The surface this nanobody covers on its target, a transcription elongation factor SPT4 homolog from Saliceae, takes in a short helix, neighbouring strands and loops, and the C-terminal tail. All structures and binding outcomes here come from computation, not experiment.

Target sequence: MGSAAAQIPTSFGHELRACLRCRLVKTYDQFRESGCENCPFFKMDEDHERVVDCTTPNFTGIISVMDPSRSWAARWLRIGRFVPGCYTLAVSEALPEDLQNLCEDERVPYIPPKRV

Starting nanobody: QVQLQESGGGSVQPGGSLTLSCAASGYTFSNHEMGWFRQAPGKENEGVAAISADSSSTTYADSVKGRFTISRDNAKDTVYLRMNSLKPEDTAIYYCASRPDDSDDSLIRIYWGQGTQVTVSS

Numbering runs sequentially along each chain, without an antibody scheme. At the start, binder CDR1, CDR2 and CDR3 gather around target Trp72 and Trp76, and CDR3 continues past target Arg78 to the tail. Framework residues meet target Ile62, Ser64, Leu77 and Leu89. Each variant is built on the best design so far and compared with it.

## Variant 1: positions 50 and 99

Consider A50S with R99P. Binder Ala50 rests against target Trp72 and Trp76, while binder Arg99 lies along Trp76 and hydrogen-bonds to its backbone. Does the pair raise, lower or preserve predicted binding?

Result: It lowers it sharply, and no reliable complex emerges. Proline cannot donate that hydrogen bond and may distort CDR3, though serine's share is unknown.

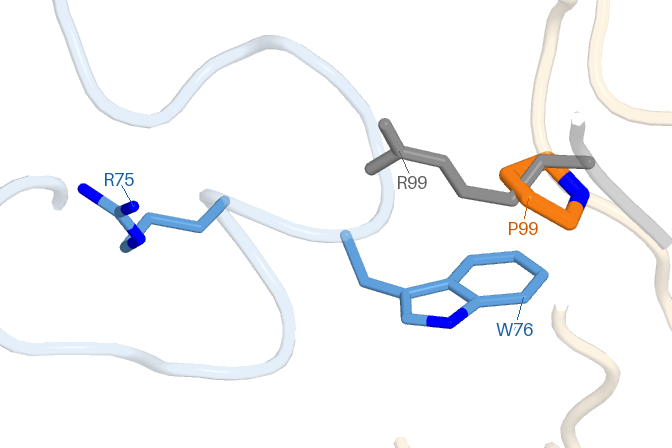
R99P laid onto the earlier pose near target Arg75 and Trp76, with the old side chain gray, the new one orange and target residues blue. Here and below, any dashes link polar atoms that lie close in one sampled model; the discussion ignores those that don't recur across predictions.

## Variant 2: positions 107 and 111

A quick check on L107M with Y111E: predicted gain, loss or wash? Binder Leu107 touches target Pro109 and Ile111, and binder Tyr111 leans on target Lys114.

Result: A predicted gain, and both changes are kept. Met107 retains leucine's partners and also reaches target Arg21 and Phe82. Glu111 forms a salt bridge with Lys114, and binder Trp112 gains a hydrogen bond to the backbone of target Leu89. Longer reach and complementary charge could both contribute.

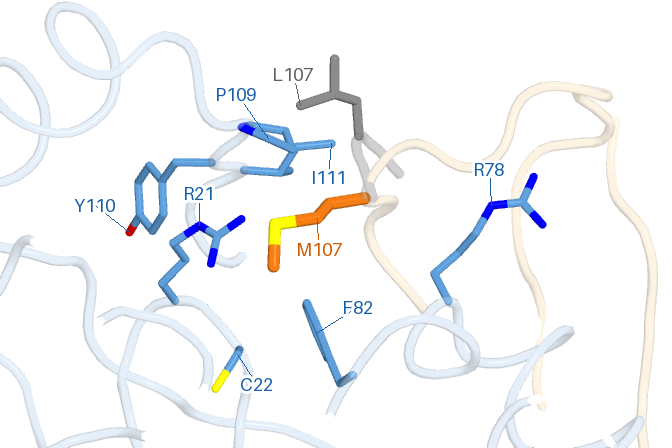
L107M among target Arg21, Phe82, Pro109 and Ile111.

## Variant 3: positions 99 and 104

Does predicted binding rise after R99M with D104Y? Binder Arg99 bonds to target Trp76 but sits near the like charge of target Arg78. The backbone of binder Asp104 hydrogen-bonds to Arg78.

Result: No, it falls. Met99 touches Trp76 and Arg78 without the hydrogen bond, and Tyr104 finds no lasting partner. Binder Asp102 and Ser106 also lose their bonds to Arg78. These polar losses probably outweigh any relief from repulsion.

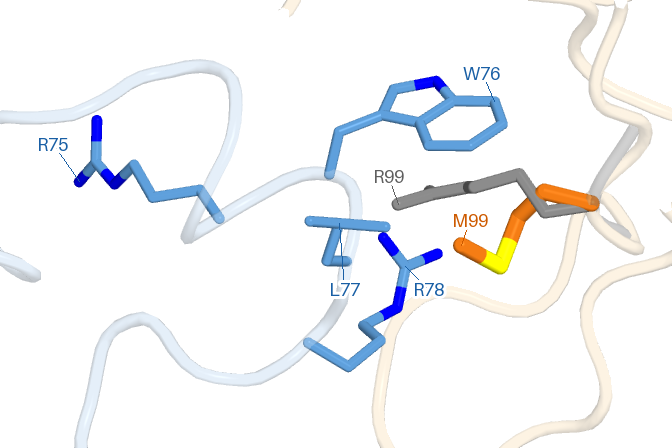
R99M beside target Trp76 and Arg78.

## Variant 4: positions 97 and 99

Evaluate A97E with R99E. Binder Ala97 and Arg99 both contact target Trp76, with Arg99 also close to target Arg78. Is the predicted binder better, worse or equivalent?

Result: Far worse, with no dependable placement predicted. An acid near Arg78 looks attractive, but glutamate cannot normally donate a hydrogen bond to a backbone carbonyl, and burying charge against tryptophan is probably costly.

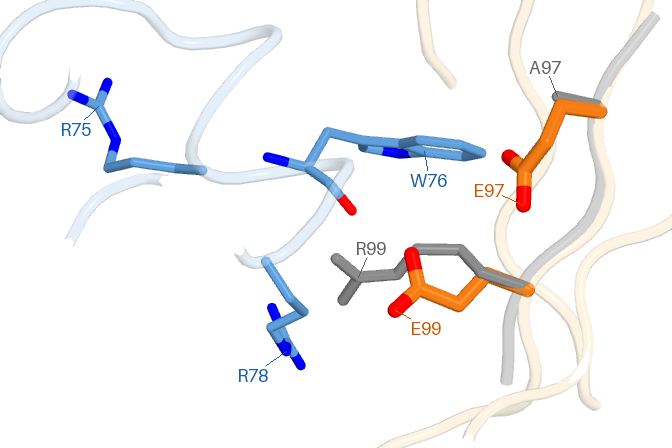
R99E and A97E laid onto the earlier pose near target Arg75, Trp76 and Arg78.

## Variant 5: positions 59 and 97

Binder Thr59 touches target Trp72, and binder Ala97 touches target Trp76. Would one expect T59I with A97L to bind less well than the best design so far?

Result: Yes, weaker binding is expected. Both new side chains keep their partners, but contacts shift elsewhere: binder Trp112 leaves target Leu77 for Thr60, and binder Ser106 loses its bond to target Arg78. The added bulk may disturb a close fit.

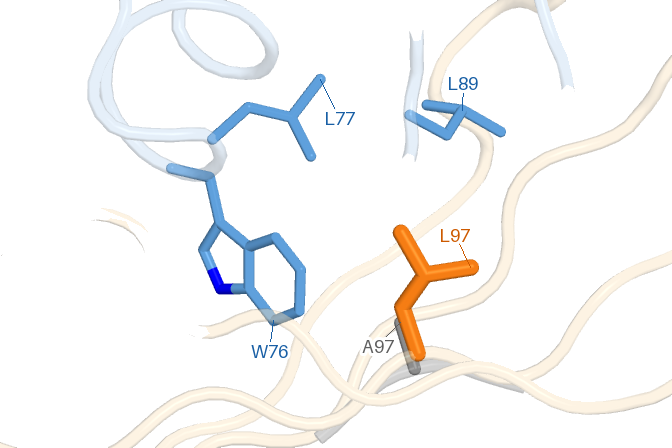
A97L with target Trp76, Leu77 and Leu89.

## Variant 6: positions 99 and 110

Take R99L with I110F. Binder Arg99 hydrogen-bonds to target Trp76, and binder Ile110 sits against target Leu77. Is predicted binding raised, lowered or preserved?

Result: It is greatly lowered, and the model cannot settle on a complex. Leucine offers no side-chain hydrogen bond and phenylalanine may crowd Leu77, but the two effects cannot be separated.

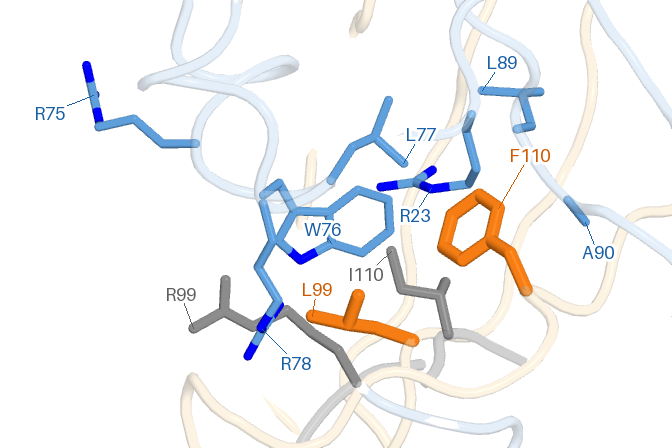
I110F and R99L near target Trp76, Leu77, Arg78 and Leu89.

## Variant 7: positions 99 and 108

Binder Arg99 bonds to target Trp76 near target Arg78, and binder Ile108 lies against Arg78. Is R99Q with I108S a predicted gain, loss or wash?

Result: A predicted gain, so both changes carry forward. Gln99 keeps the contact and backbone hydrogen bond with Trp76, while Ser108 only grazes target Arg78 and Ile111. Binder Glu33 trades its hydrogen bond to Trp76 for a salt bridge with Arg78, which binder Asp102 gives up. Keeping a donor while shedding positive charge plausibly helps, though serine may contribute too.

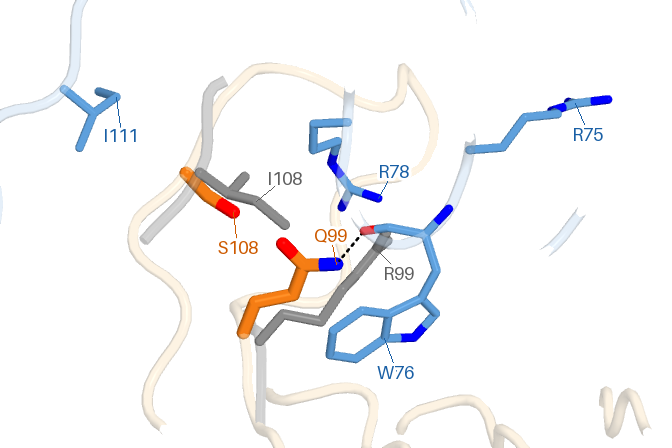
R99Q and I108S with target Trp76, Arg78 and Ile111.

## Variant 8: positions 99 and 111

Determine whether predicted binding rises after Q99F with E111D. Binder Gln99 hydrogen-bonds to target Trp76, and binder Glu111 now only brushes target Lys114.

Result: No, it falls steeply, leaving no trustworthy pose. Phenylalanine replaces the donor with a bulky ring, and aspartate shortens the reach toward Lys114. Earlier losses make position 99 the likelier cause.

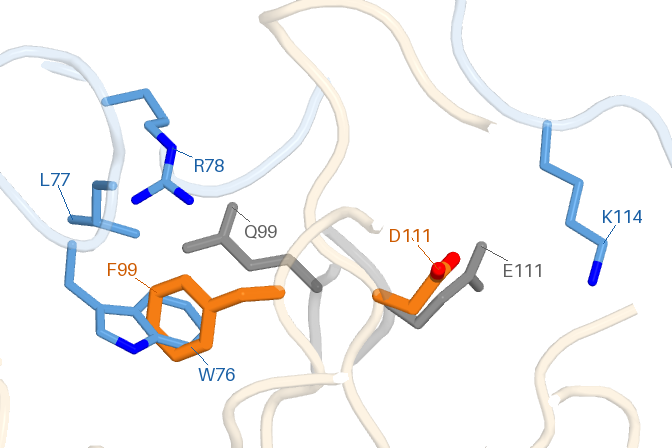
Q99F and E111D laid onto the earlier pose near target Trp76, Arg78 and Lys114.

## Variant 9: positions 35 and 108

Binder Gly35 makes faint contact with target Trp76, as binder Ser108 does with target Arg78 and Ile111. Does G35V with S108M give a better, worse or equivalent predicted binder?

Result: A much worse one, by prediction. Val35 meets target Trp72 and Trp76, and Met108 reaches target Arg23. However, binder Glu33 loses its salt bridge, and binder Met107 and Arg109 lose their holds on target Pro109 and Pro112. Filling apparent gaps seems to displace more useful contacts.

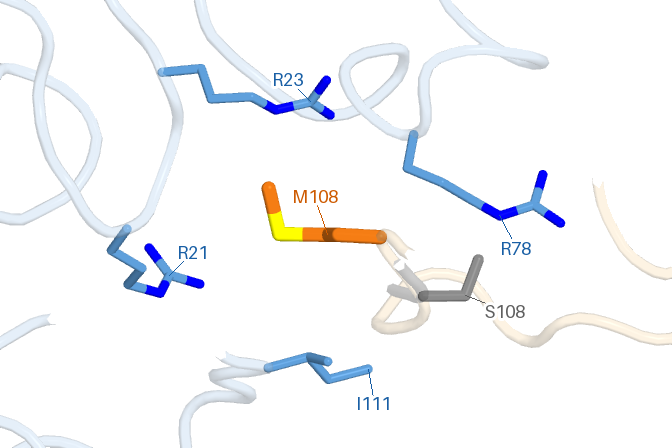
S108M among target Arg21, Arg23, Arg78 and Ile111.

## Variant 10: positions 50 and 99

Would A50S with Q99K be expected to weaken binding? Binder Ala50 touches target Trp72, and binder Gln99 bonds to the backbone of target Trp76.

Result: Yes, weaker binding is expected. Ser50 only skims the two tryptophans. Lys99 keeps the hydrogen bond but returns positive charge beside target Arg78, whose salt bridge with binder Glu33 disappears. A donor alone appears insufficient, though serine may share the cost.

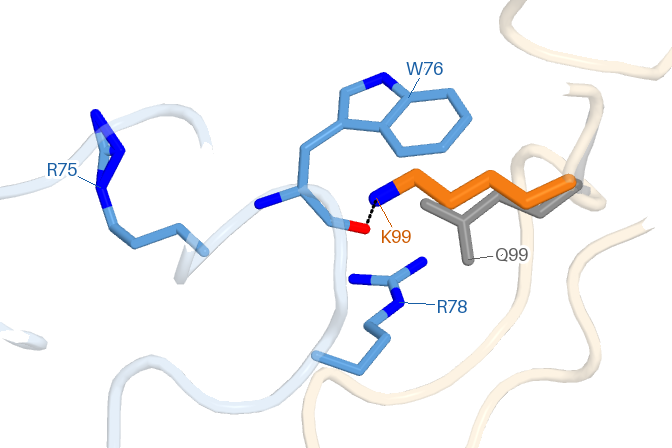
Q99K beside target Trp76 and Arg78.

## Variant 11: positions 98 and 109

Consider S98G with R109K. Binder Ser98 grazes target Trp76. Binder Arg109 lies along target Pro113 and Lys114 and hydrogen-bonds to the backbone of target Pro112. Does predicted binding go up, go down or hold?

Result: It goes down. Gly98 still grazes Trp76. Lys109 touches target Ile111 and Lys114, but lacks the Pro112 bond and places its charge close to Lys114. Arginine's branched tip probably suits the tail better, and glycine may also loosen CDR3.

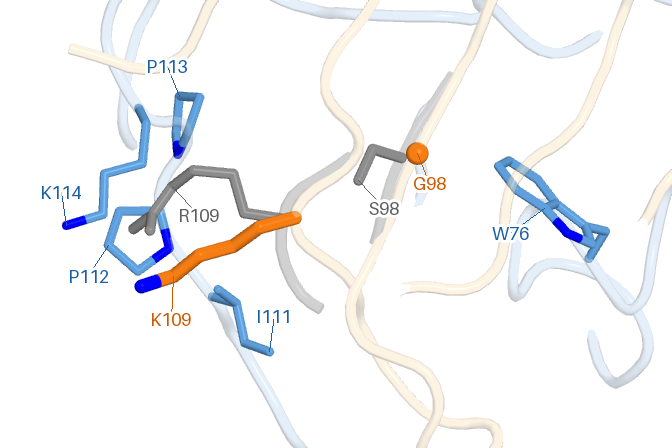
R109K and S98G with target Trp76, Ile111, Pro112 and Lys114.

## Variant 12: positions 33 and 50

Check E33L with A50S: predicted gain, loss or wash? Binder Glu33 touches target Trp76 and pairs with target Arg78, while binder Ala50 touches target Trp72.

Result: A predicted wash, and neither change is kept. Leu33 still contacts Trp76, and Ser50 touches Trp72 and hydrogen-bonds to Trp76. Binder Asp102 and Gln99 form bonds to Arg78, apparently making up for the lost salt bridge. Serine can evidently fit here, which points suspicion toward position 99 in variants 1 and 10.

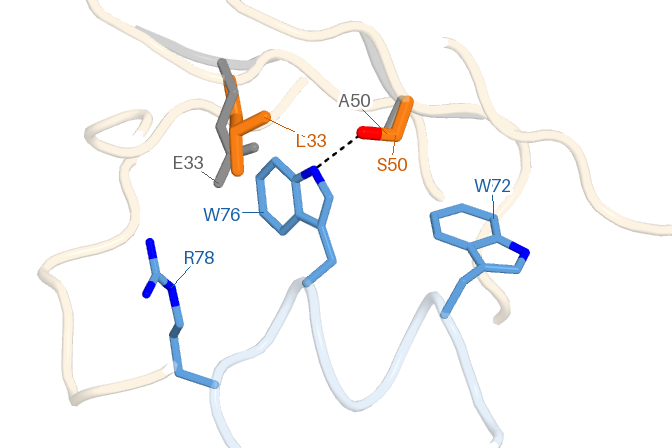
A50S and E33L with target Trp72, Trp76 and Arg78.

## Variant 13: positions 105 and 106

Binder Asp105 lightly touches target Arg75 and Arg78, and the backbone of binder Ser106 hydrogen-bonds to Arg78. Does predicted binding rise after D105A with S106R?

Result: Yes, it rises, and both changes are adopted. Ala105 now supplies the backbone bond to Arg78, and Arg106 rests on target Pro109, albeit near the like charge of target Arg81. A better-seated loop is plausible, but the contacts only partly explain why losing an acid and adding a base helps on this basic surface.

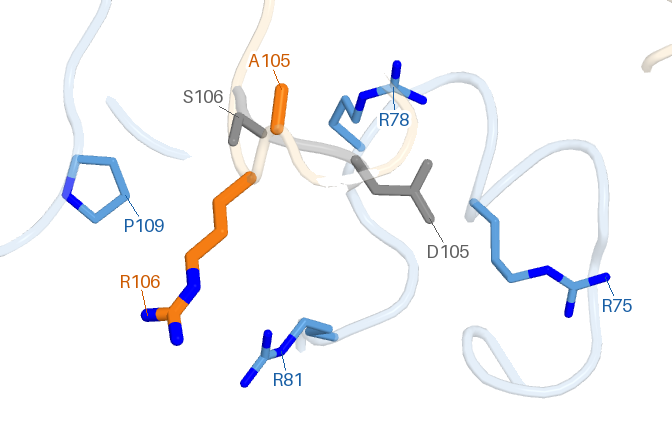
S106R and D105A with target Arg75, Arg78, Arg81 and Pro109.

## Variant 14: positions 50 and 99

Evaluate A50F with Q99L, where binder Ala50 contacts target Trp72 and binder Gln99 hydrogen-bonds to target Trp76. Is the predicted binder better, worse or equivalent?

Result: Far worse, by prediction. Phe50 touches both tryptophans, and Leu99 touches target Trp76 and Arg78 without hydrogen bonding. Binder Glu33 and Asp102 lose their bonds to Arg78. The extra hydrophobic contact seems a poor trade for these polar links.

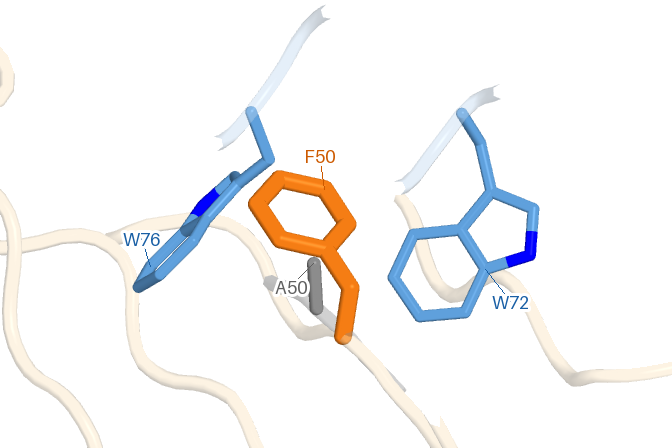
A50F against target Trp72 and Trp76.

## Variant 15: positions 33 and 50

Binder Glu33 contacts target Trp76 and Arg78, and binder Ala50 meets target Trp72. Should one anticipate weaker binding from E33V with A50W?

Result: Yes, much weaker binding is anticipated, and the model finds no convincing arrangement. Since variant 12 tolerates losing Glu33, crowding by Trp50 is the likelier cause, although valine need not behave like leucine.

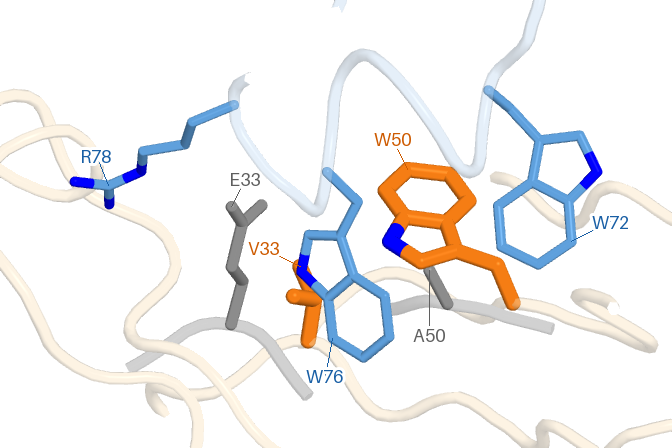
A50W and E33V near target Trp72, Trp76 and Arg78.

## Variant 16: positions 97 and 109

Take A97K with R109G. Binder Ala97 sits against target Trp76, while binder Arg109 touches target Ile111 and Lys114 and bonds to the Pro112 backbone. Does the pair raise, lower or preserve predicted binding?

Result: It lowers it severely, and the binder shifts position. Lys97 still meets Trp76, but Gly109 makes no persistent contact. Binder Glu33 and Ala105 release target Arg78, and binder Met107 leaves target Pro109. Crowding at the helix and a lost grip on the tail may both contribute.

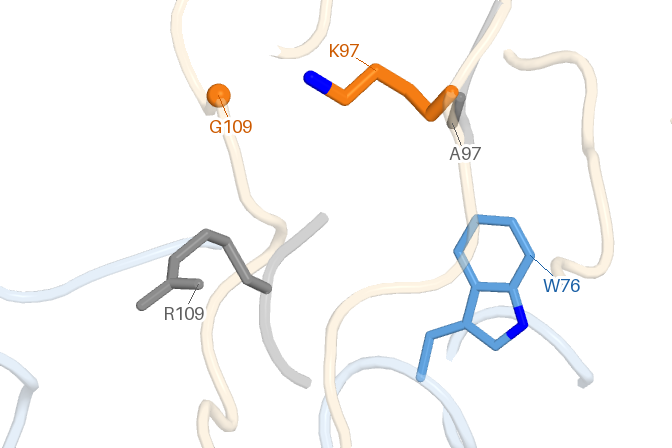
R109G and A97K near target Trp76, with the old binder laid onto the new pose.

## Variant 17: positions 97 and 99

Is A97I with Q99I a predicted gain, loss or wash? Binder Ala97 and Gln99 both touch target Trp76, with Gln99 also bonding to its backbone.

Result: A large predicted loss, with no well-defined complex. Branched side chains probably crowd Trp76, and isoleucine cannot replace glutamine's hydrogen bond.

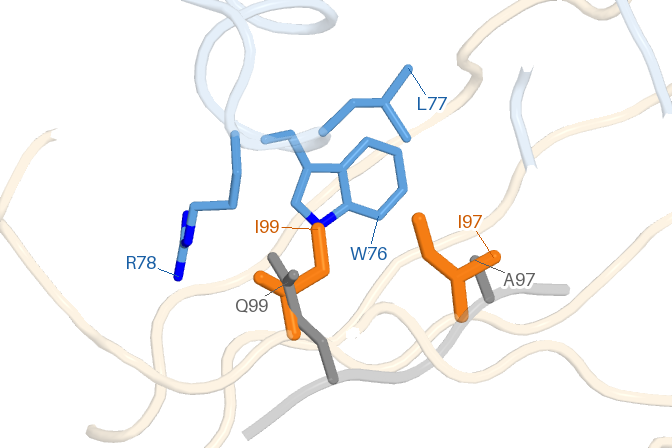
Q99I and A97I near target Trp76, Leu77 and Arg78.

## Variant 18: positions 35 and 103

Determine whether predicted binding rises after G35R with S103Y. Binder Gly35 and Ser103 make only slight contact with target Trp76 and Arg78, respectively.

Result: No, it drops heavily, and the binder's placement becomes uncertain. As with valine earlier, position 35 may lack room for a side chain, though tyrosine's effect is not isolated.

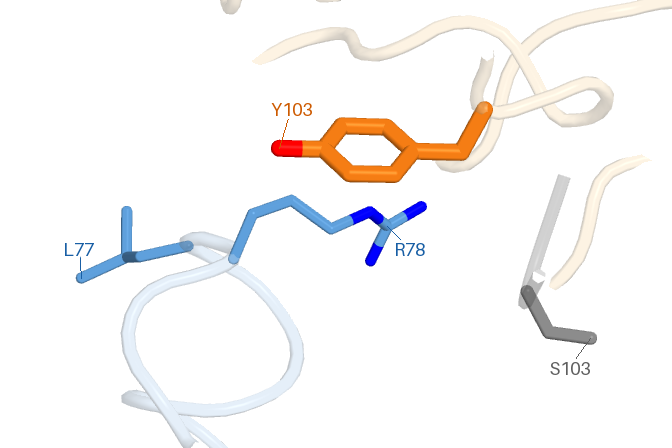
S103Y laid onto the earlier pose near target Leu77 and Arg78.

## What the predictions favor

The best design is variant 13, carrying R99Q, D105A, S106R, L107M, I108S and Y111E. It is predicted to bind far better than the starting nanobody, with a confidently modelled interface.

Final sequence: QVQLQESGGGSVQPGGSLTLSCAASGYTFSNHEMGWFRQAPGKENEGVAAISADSSSTTYADSVKGRFTISRDNAKDTVYLRMNSLKPEDTAIYYCASQPDDSDARMSRIEWGQGTQVTVSS

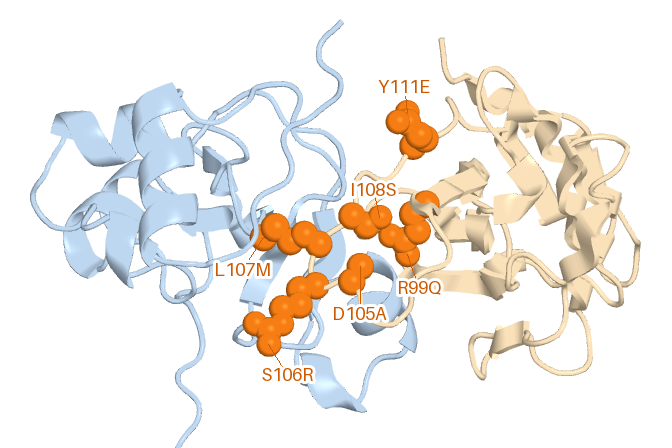
The final complex, with the target pale blue, the binder pale orange and side chains that differ from the start as orange spheres.

Because changes come in pairs, these preferences are inferred from patterns. Around target Trp72 and Trp76, the predictions favor small binder residues: Gly35, Ala97, and alanine or possibly serine at 50. Binder position 99 does best with glutamine, a neutral donor that bonds to the Trp76 backbone without setting positive charge beside target Arg78. That arginine is met by an acid, binder Glu33 or Asp102, and by the CDR3 backbone.

Along the target's tail, the favored binder residues are flexible Met107 against Pro109 and Ile111, Arg109 bonded to the Pro112 backbone, and Glu111 opposite Lys114. Ala105, Arg106 and Ser108 accompany predicted gains, though their individual roles are uncertain. Binder Phe37, Ile110 and Trp112 cover target Leu77, while binder Glu44 and Asn45 hydrogen-bond to target Ser64 and Ile62; the framework residues among these remain untested.

The predictions argue against bulk at binder positions 35, 50 and 97, against hydrophobic or charged replacements for Gln99, and against giving up Arg109.